# Nanobody design against a ricin B lectin domain

The target is a ricin B lectin domain-containing protein from Kibdelosporangium, and the binder is a 118-residue nanobody.

Target sequence: MRRRILAVTALLLLSLTSTAKADPPSPPTGLAYQGRVAHCATKAGEGLFHQVFVQSCTMQGTNANQYWMLYMLHAPDIYQIRNDRGDGTGRCMEVQDASQKDGAGIRAEPCDPRKFNQMWRVNVYEWQPWAYVAVHSGKCLAYNPSGTVWAIQSTCTSSTRWDPIALRP

Starting nanobody: QVQLVESGGGLVQAGGSLRLSCAASGSISSIKIVGWYRQAPGKERELVAAIILSSGFTYYADSVKGRFTISRDNAKNTVYLQMNSLKPEDTAVYYCAAFPSDRNGYYWGQGTQVTVSS

The site includes the target's strand residues H74, D77, I78 and R121, along with loop residues such as P76, K101, F116, V133 and V135 to G138. Numbering is sequential along each chain, with no antibody scheme applied. Every structure and binding effect here is computed, and none has been measured. Each round mutates the incumbent, the best design so far, and is judged against it.

Round 1. K32→S, in CDR1, raises predicted affinity sharply and is carried forward. The lysine has no steady contact, whereas the serine hydrogen-bonds to the target's R121, as the backbone of the binder's F99 now does too. Removing a long, positive side chain near an arginine may matter as much as the serine's own bond.

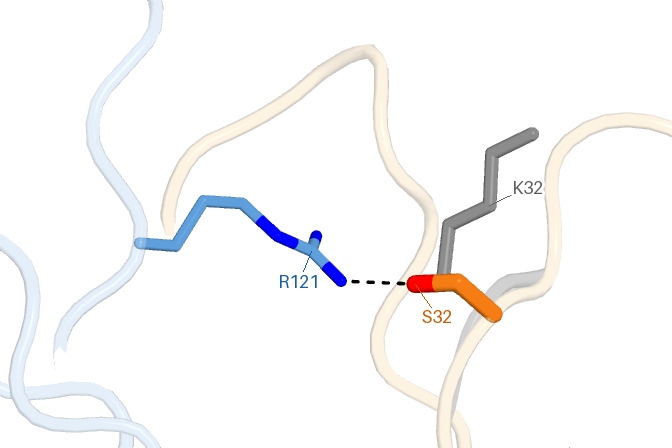
K32→S beside target R121, with the old side chain gray, the new one orange and target residues blue. Dashes in these pictures mark polar contacts in a single prediction; the text goes by what most predictions agree on, which may be fewer bonds.

Round 2. I33→V/Y59→R is expected to hurt badly, and the incumbent stays. In CDR1, I33 lies against the target's I78 and V135, while Y59 in CDR2 rests on its F116. The variant cannot be placed with confidence. A charge may suit the surface around F116 poorly, but the two mutations cannot be separated here.

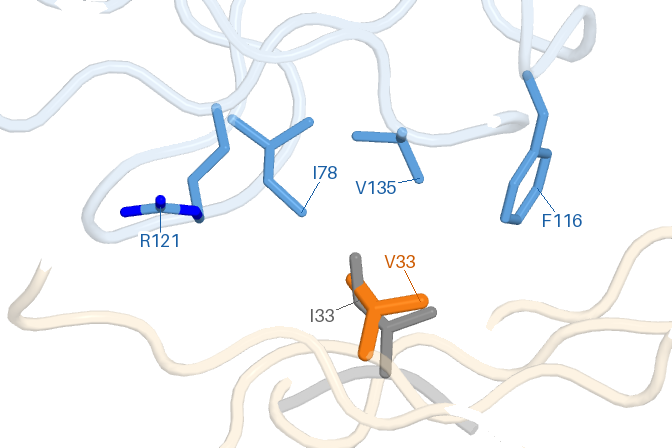
I33→V with target I78, F116, R121 and V135.

Round 3. With S54→K/F57→L, both in CDR2, predicted affinity falls steeply and the pair is dropped. S54 hydrogen-bonds to the backbone of target A75, and F57 covers target H74, R114, F116 and M119. No reliable binding geometry emerges for the variant, which gives up both a short polar side chain and a broad ring.

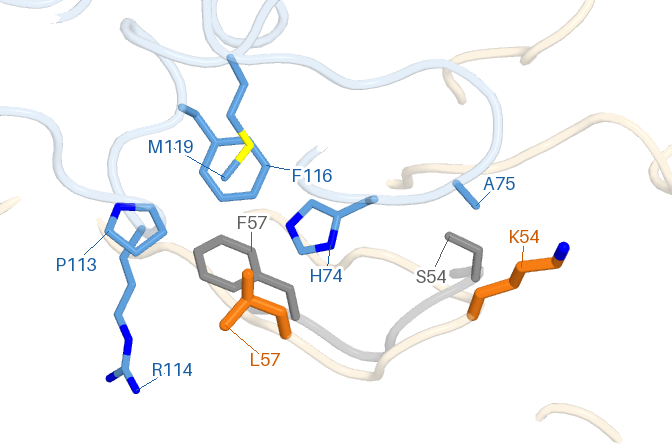
S54→K/F57→L with target H74, A75, R114, F116 and M119.

Round 4. Y106→R, in CDR3, brings a large fall in predicted affinity and is discarded. The tyrosine lies over the target's S137 and G138 and hydrogen-bonds to the backbone of V135. With arginine, the binder's placement becomes uncertain. A flexible, charged chain is probably a poor substitute for a flat ring on this loop.

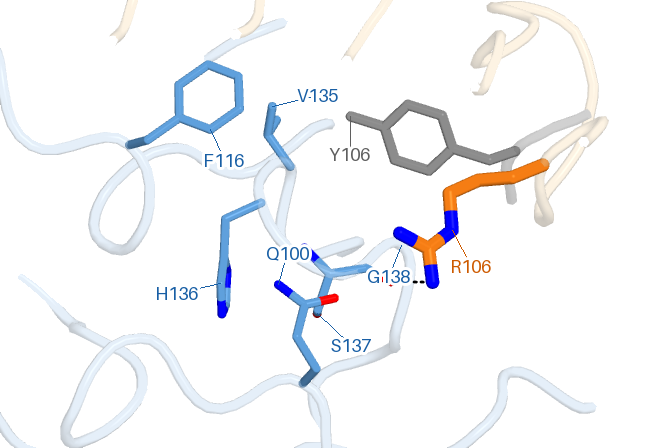
Y106→R beside the target's V135 to G138 loop.

Round 5. Y59→T is expected to hurt, so the tyrosine stays. Threonine still touches the target's F116, but other binder residues lose packing: L47 against H136, F57 against F116, and Y106 against S137. A small polar residue here seems to support the surrounding interface less well.

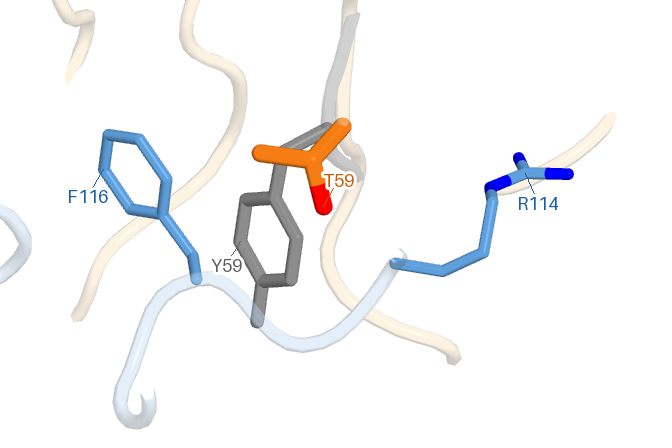
Y59→T with target R114 and F116.

Round 6. Predicted affinity drops a long way with S55→Q/F57→L, which is set aside. In the incumbent, S55 both touches and hydrogen-bonds to the target's H74, which F57 also contacts. The variant has no dependable modelled complex. F57→L is shared with round 3 and so comes under suspicion, though it has not been tested alone.

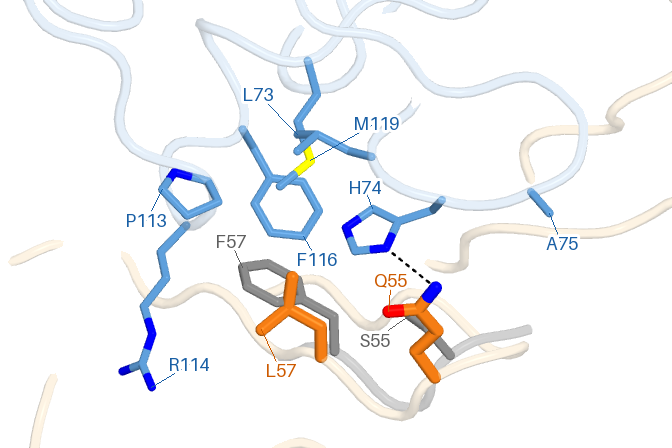
S55→Q/F57→L with target H74, R114, F116 and M119.

Round 7. S101→R/Y106→F, both in CDR3, is expected to help and becomes the incumbent. S101 only grazes the target's D77 and R121, while the longer arginine packs against P76. F106 gives up the hydrogen bond to target V135 but still covers S137 and G138. Either mutation could supply the gain, and the tyrosine hydroxyl appears dispensable.

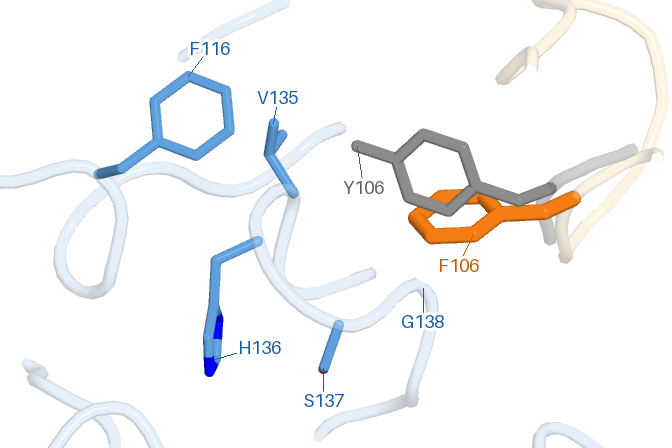
Y106→F with target V135, H136, S137 and G138.

Round 8. F57→G/F106→S lowers predicted affinity drastically and goes no further. One ring is removed from the target's H74, R114, F116 and M119, the other from S137 and G138, and the model no longer settles on a credible complex. Lost packing is the likely cause, though each position's share is unknown.

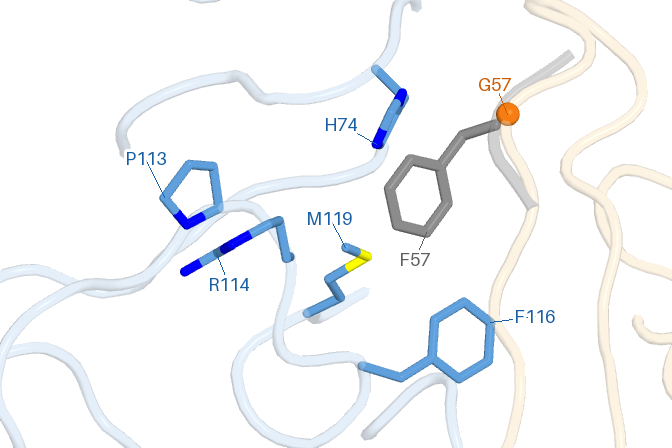
F57→G laid onto the earlier design's pose, with target H74, R114, F116 and M119.

Round 9. S32→Y/R101→S is expected to hurt severely, leaving the incumbent in place. Y32 trades the serine's bond to target R121 for packing on P76 and I78 and a hydrogen bond to D77. Position 101 loses P76, although its backbone and that of binder R103 now bond to R121. These new contacts do not explain so large a loss; crowding at 32 and the missing arginine are both possibilities.

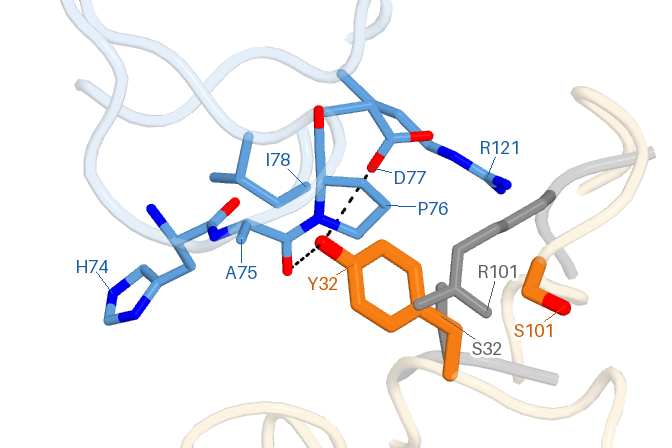
S32→Y/R101→S with target P76, D77, I78 and R121.

Round 10. Predicted affinity rises with T58→L/F99→L, and both are kept. Position 58, in CDR2, has no steady contact either way. In CDR3, L99 still packs against the target's R121 and V133, but loses V135 and the backbone bond to R121. Meanwhile binder S32 gains a hydrogen bond to target D77, and binder N104 and the R103 backbone bond to R121. The smaller leucine may let its neighbours settle closer, though an indirect effect of L58 remains possible.

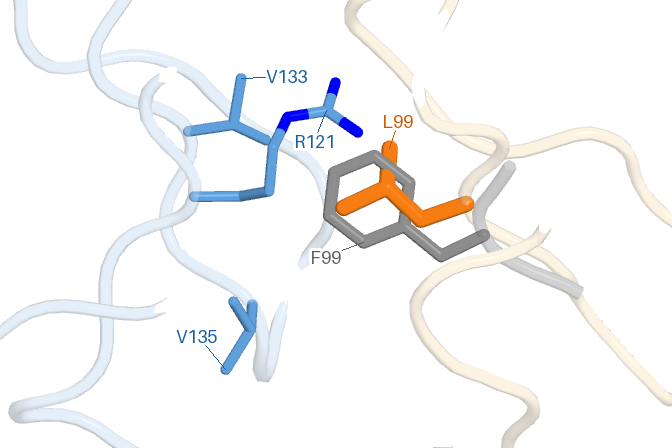
F99→L with target R121, V133 and V135.

Round 11. R101→S/N104→T lowers predicted affinity and is not retained. In this incumbent, R101 packs against the target's P76 and D77 and forms a salt bridge with D77, whereas serine makes only glancing contact. T104 keeps target A131 and C156 but loses V133 and the asparagine's hydrogen bond to R121. Either loss could account for the result.

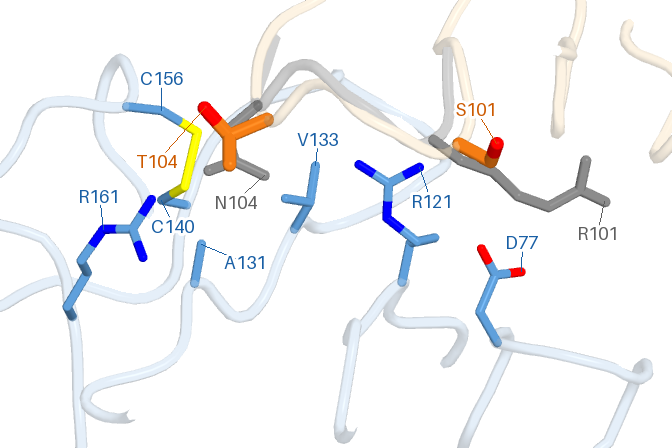
R101→S/N104→T with target D77, R121, A131, V133 and C156.

Round 12. F57→I/Y59→S is expected to hurt, so both aromatics remain. Of the phenylalanine's target partners, isoleucine retains only H74. S59 still reaches F116, but the binder's framework residue L47 loses both F116 and H136. The hydrophobic cluster around F116 appears to loosen when these side chains shrink together.

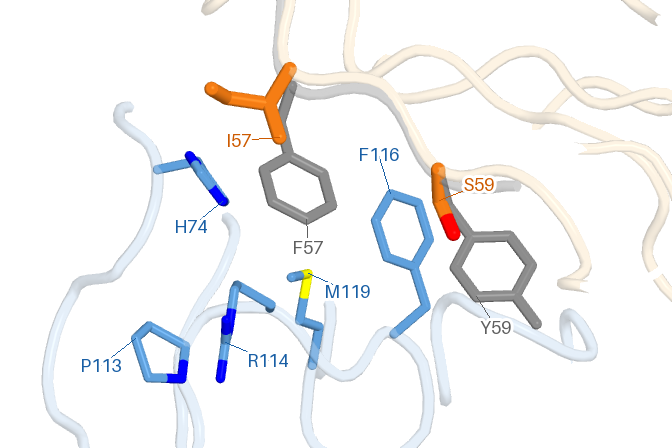
F57→I/Y59→S with target H74, R114, F116 and M119.

Round 13. Under L99→G/R103→F, predicted affinity falls and the incumbent holds. Glycine abandons the leucine's packing against target R121 and V133. F103 preserves the backbone bond to R121 and binder R101 gains one, but binder S32 loses its bonds to D77 and R121. The vacancy at 99 is a plausible cause, though F103 may contribute.

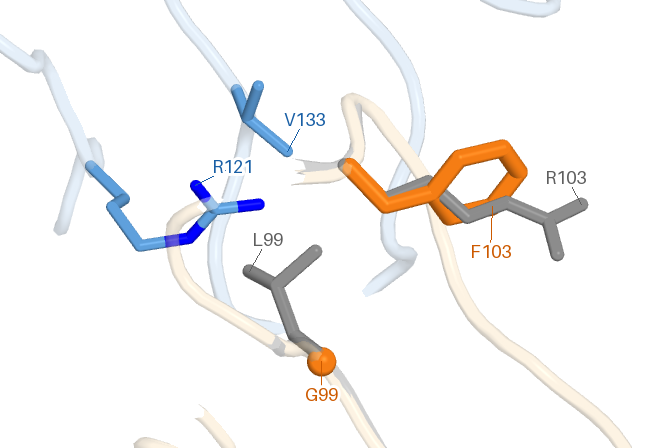
L99→G/R103→F with target R121 and V133.

Round 14. S32→A/I33→V raises predicted affinity and gives a new incumbent. Alanine forfeits the serine's hydrogen bonds to target D77 and R121. V33 keeps target V135 and adds F116, while binder L99 regains V135. Better hydrophobic fit may outweigh the lost bonds, suggesting that small size matters more at 32 than a hydroxyl. Valine's acceptability here also points toward Y59→R as the problem in round 2, albeit in a different background.

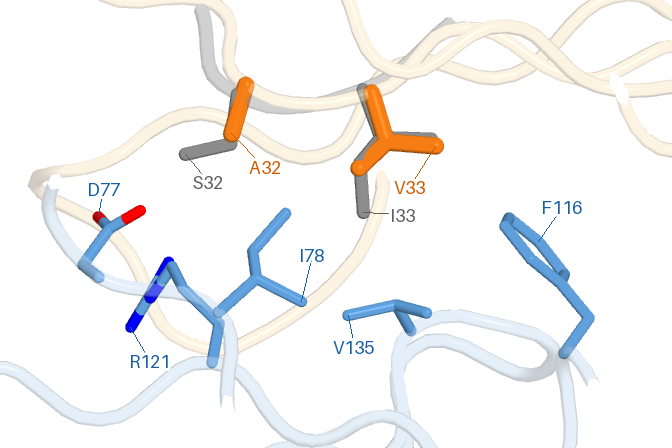
S32→A/I33→V with target D77, I78, F116, R121 and V135.

Round 15. R101→Q is expected to hurt, and the arginine is retained. Its packing against target P76 and salt bridge with D77 give way to marginal contact, and binder L99 loses target V135. This single mutation shows arginine's advantage in the model, probably because it combines reach with a charge complementary to D77.

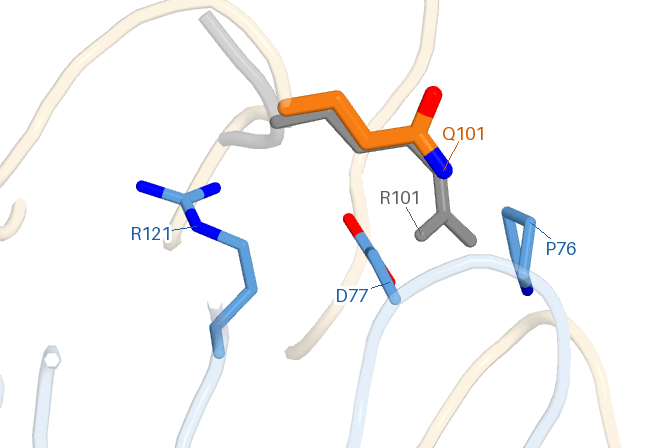
R101→Q with target P76, D77 and R121.

Round 16. P100→W causes a steep decline in predicted affinity and is rejected. The backbone bond to target R121 survives, but binder L99 loses V135 and binder N104 loses A131. Proline may hold CDR3 in a shape that presents these neighbours to the target, something tryptophan's bulk does not replace.

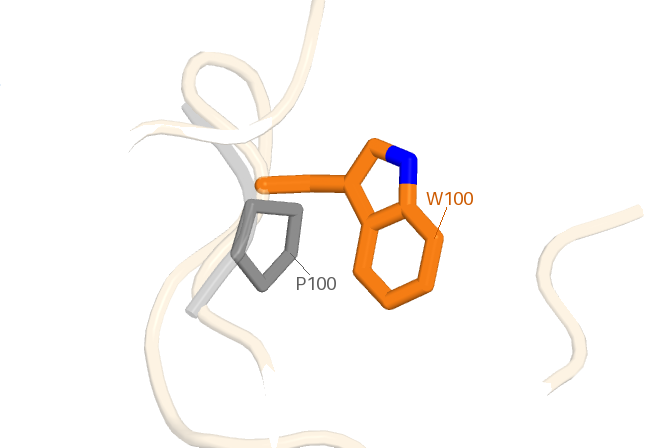
P100→W, with no target residue close enough to be drawn.

Round 17. Y59→I leaves predicted affinity essentially unchanged, so the incumbent keeps its tyrosine. Isoleucine still packs against the target's F116, although binder L47 loses H136 and binder I52 loses F116. Set beside threonine in round 5, this suggests that hydrophobic bulk matters more at 59 than the ring itself.

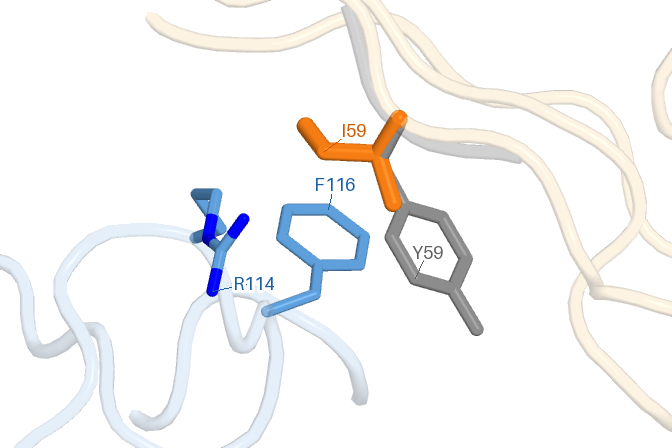
Y59→I with target R114 and F116.

Round 18. A50→E/D102→Q is expected to hurt greatly and is not adopted. A50, in CDR2, sits against the target's F116, while D102, in CDR3, only brushes R121. The variant yields no trustworthy placement. Forcing a larger, charged side chain against F116 is the likelier problem, but the lost negative charge near R121 could also count.

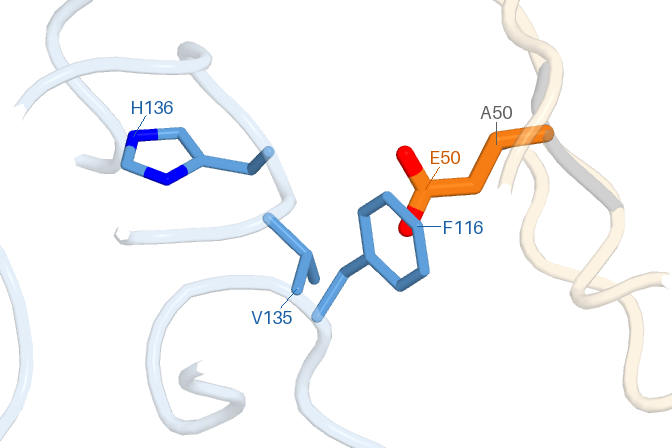
A50→E laid onto the earlier design's pose, with target F116, V135 and H136.

The best design is the one from round 14, carrying K32→A/I33→V/T58→L/F99→L/S101→R/Y106→F relative to the start. Its predicted affinity is far higher, and its interface is modelled with confidence.

Final nanobody: QVQLVESGGGLVQAGGSLRLSCAASGSISSIAVVGWYRQAPGKERELVAAIILSSGFLYYADSVKGRFTISRDNAKNTVYLQMNSLKPEDTAVYYCAALPRDRNGFYWGQGTQVTVSS

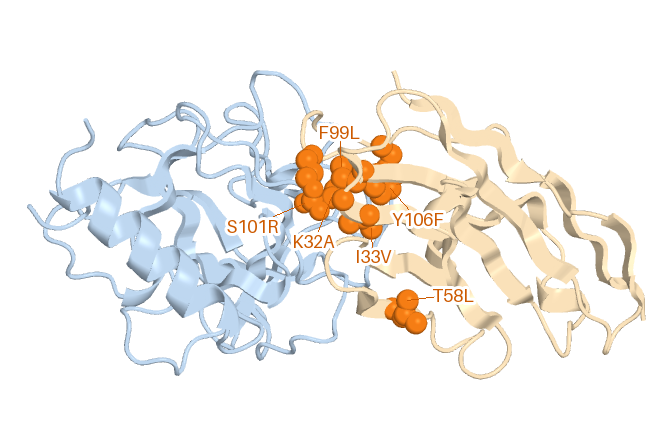
The final complex, with the target pale blue, the binder pale orange and side chains that differ from the start as orange spheres.

The predictions favor a binder that surrounds the target's F116 with hydrophobic side chains, here V33, L47, A50, I52, F57 and Y59. Position 59 accepts tyrosine or isoleucine. Phenylalanine at 57 and alanine at 50 look worth keeping, although they were changed only in pairs. Binder S54 and S55 supply hydrogen bonds to the target's A75 backbone and H74. The framework's Y37 bond to the target's H136 backbone and E44 salt bridge with K101 are present at both start and finish, but were never tested.

Near the target's D77 and R121, the predictions favor a small residue at binder position 32 and arginine at 101 to pair with D77. The rest of CDR3 fares best with leucine at 99 against V133 and V135, proline at 100, asparagine at 104 bonding to R121, and an aromatic ring at 106 over S137 and G138.

They argue against lysine at 32, tryptophan at 100, glutamine at 101, arginine at 106 and small polar residues at 59. On paired evidence only, they also discourage tyrosine at 32 and new charges against the target's F116.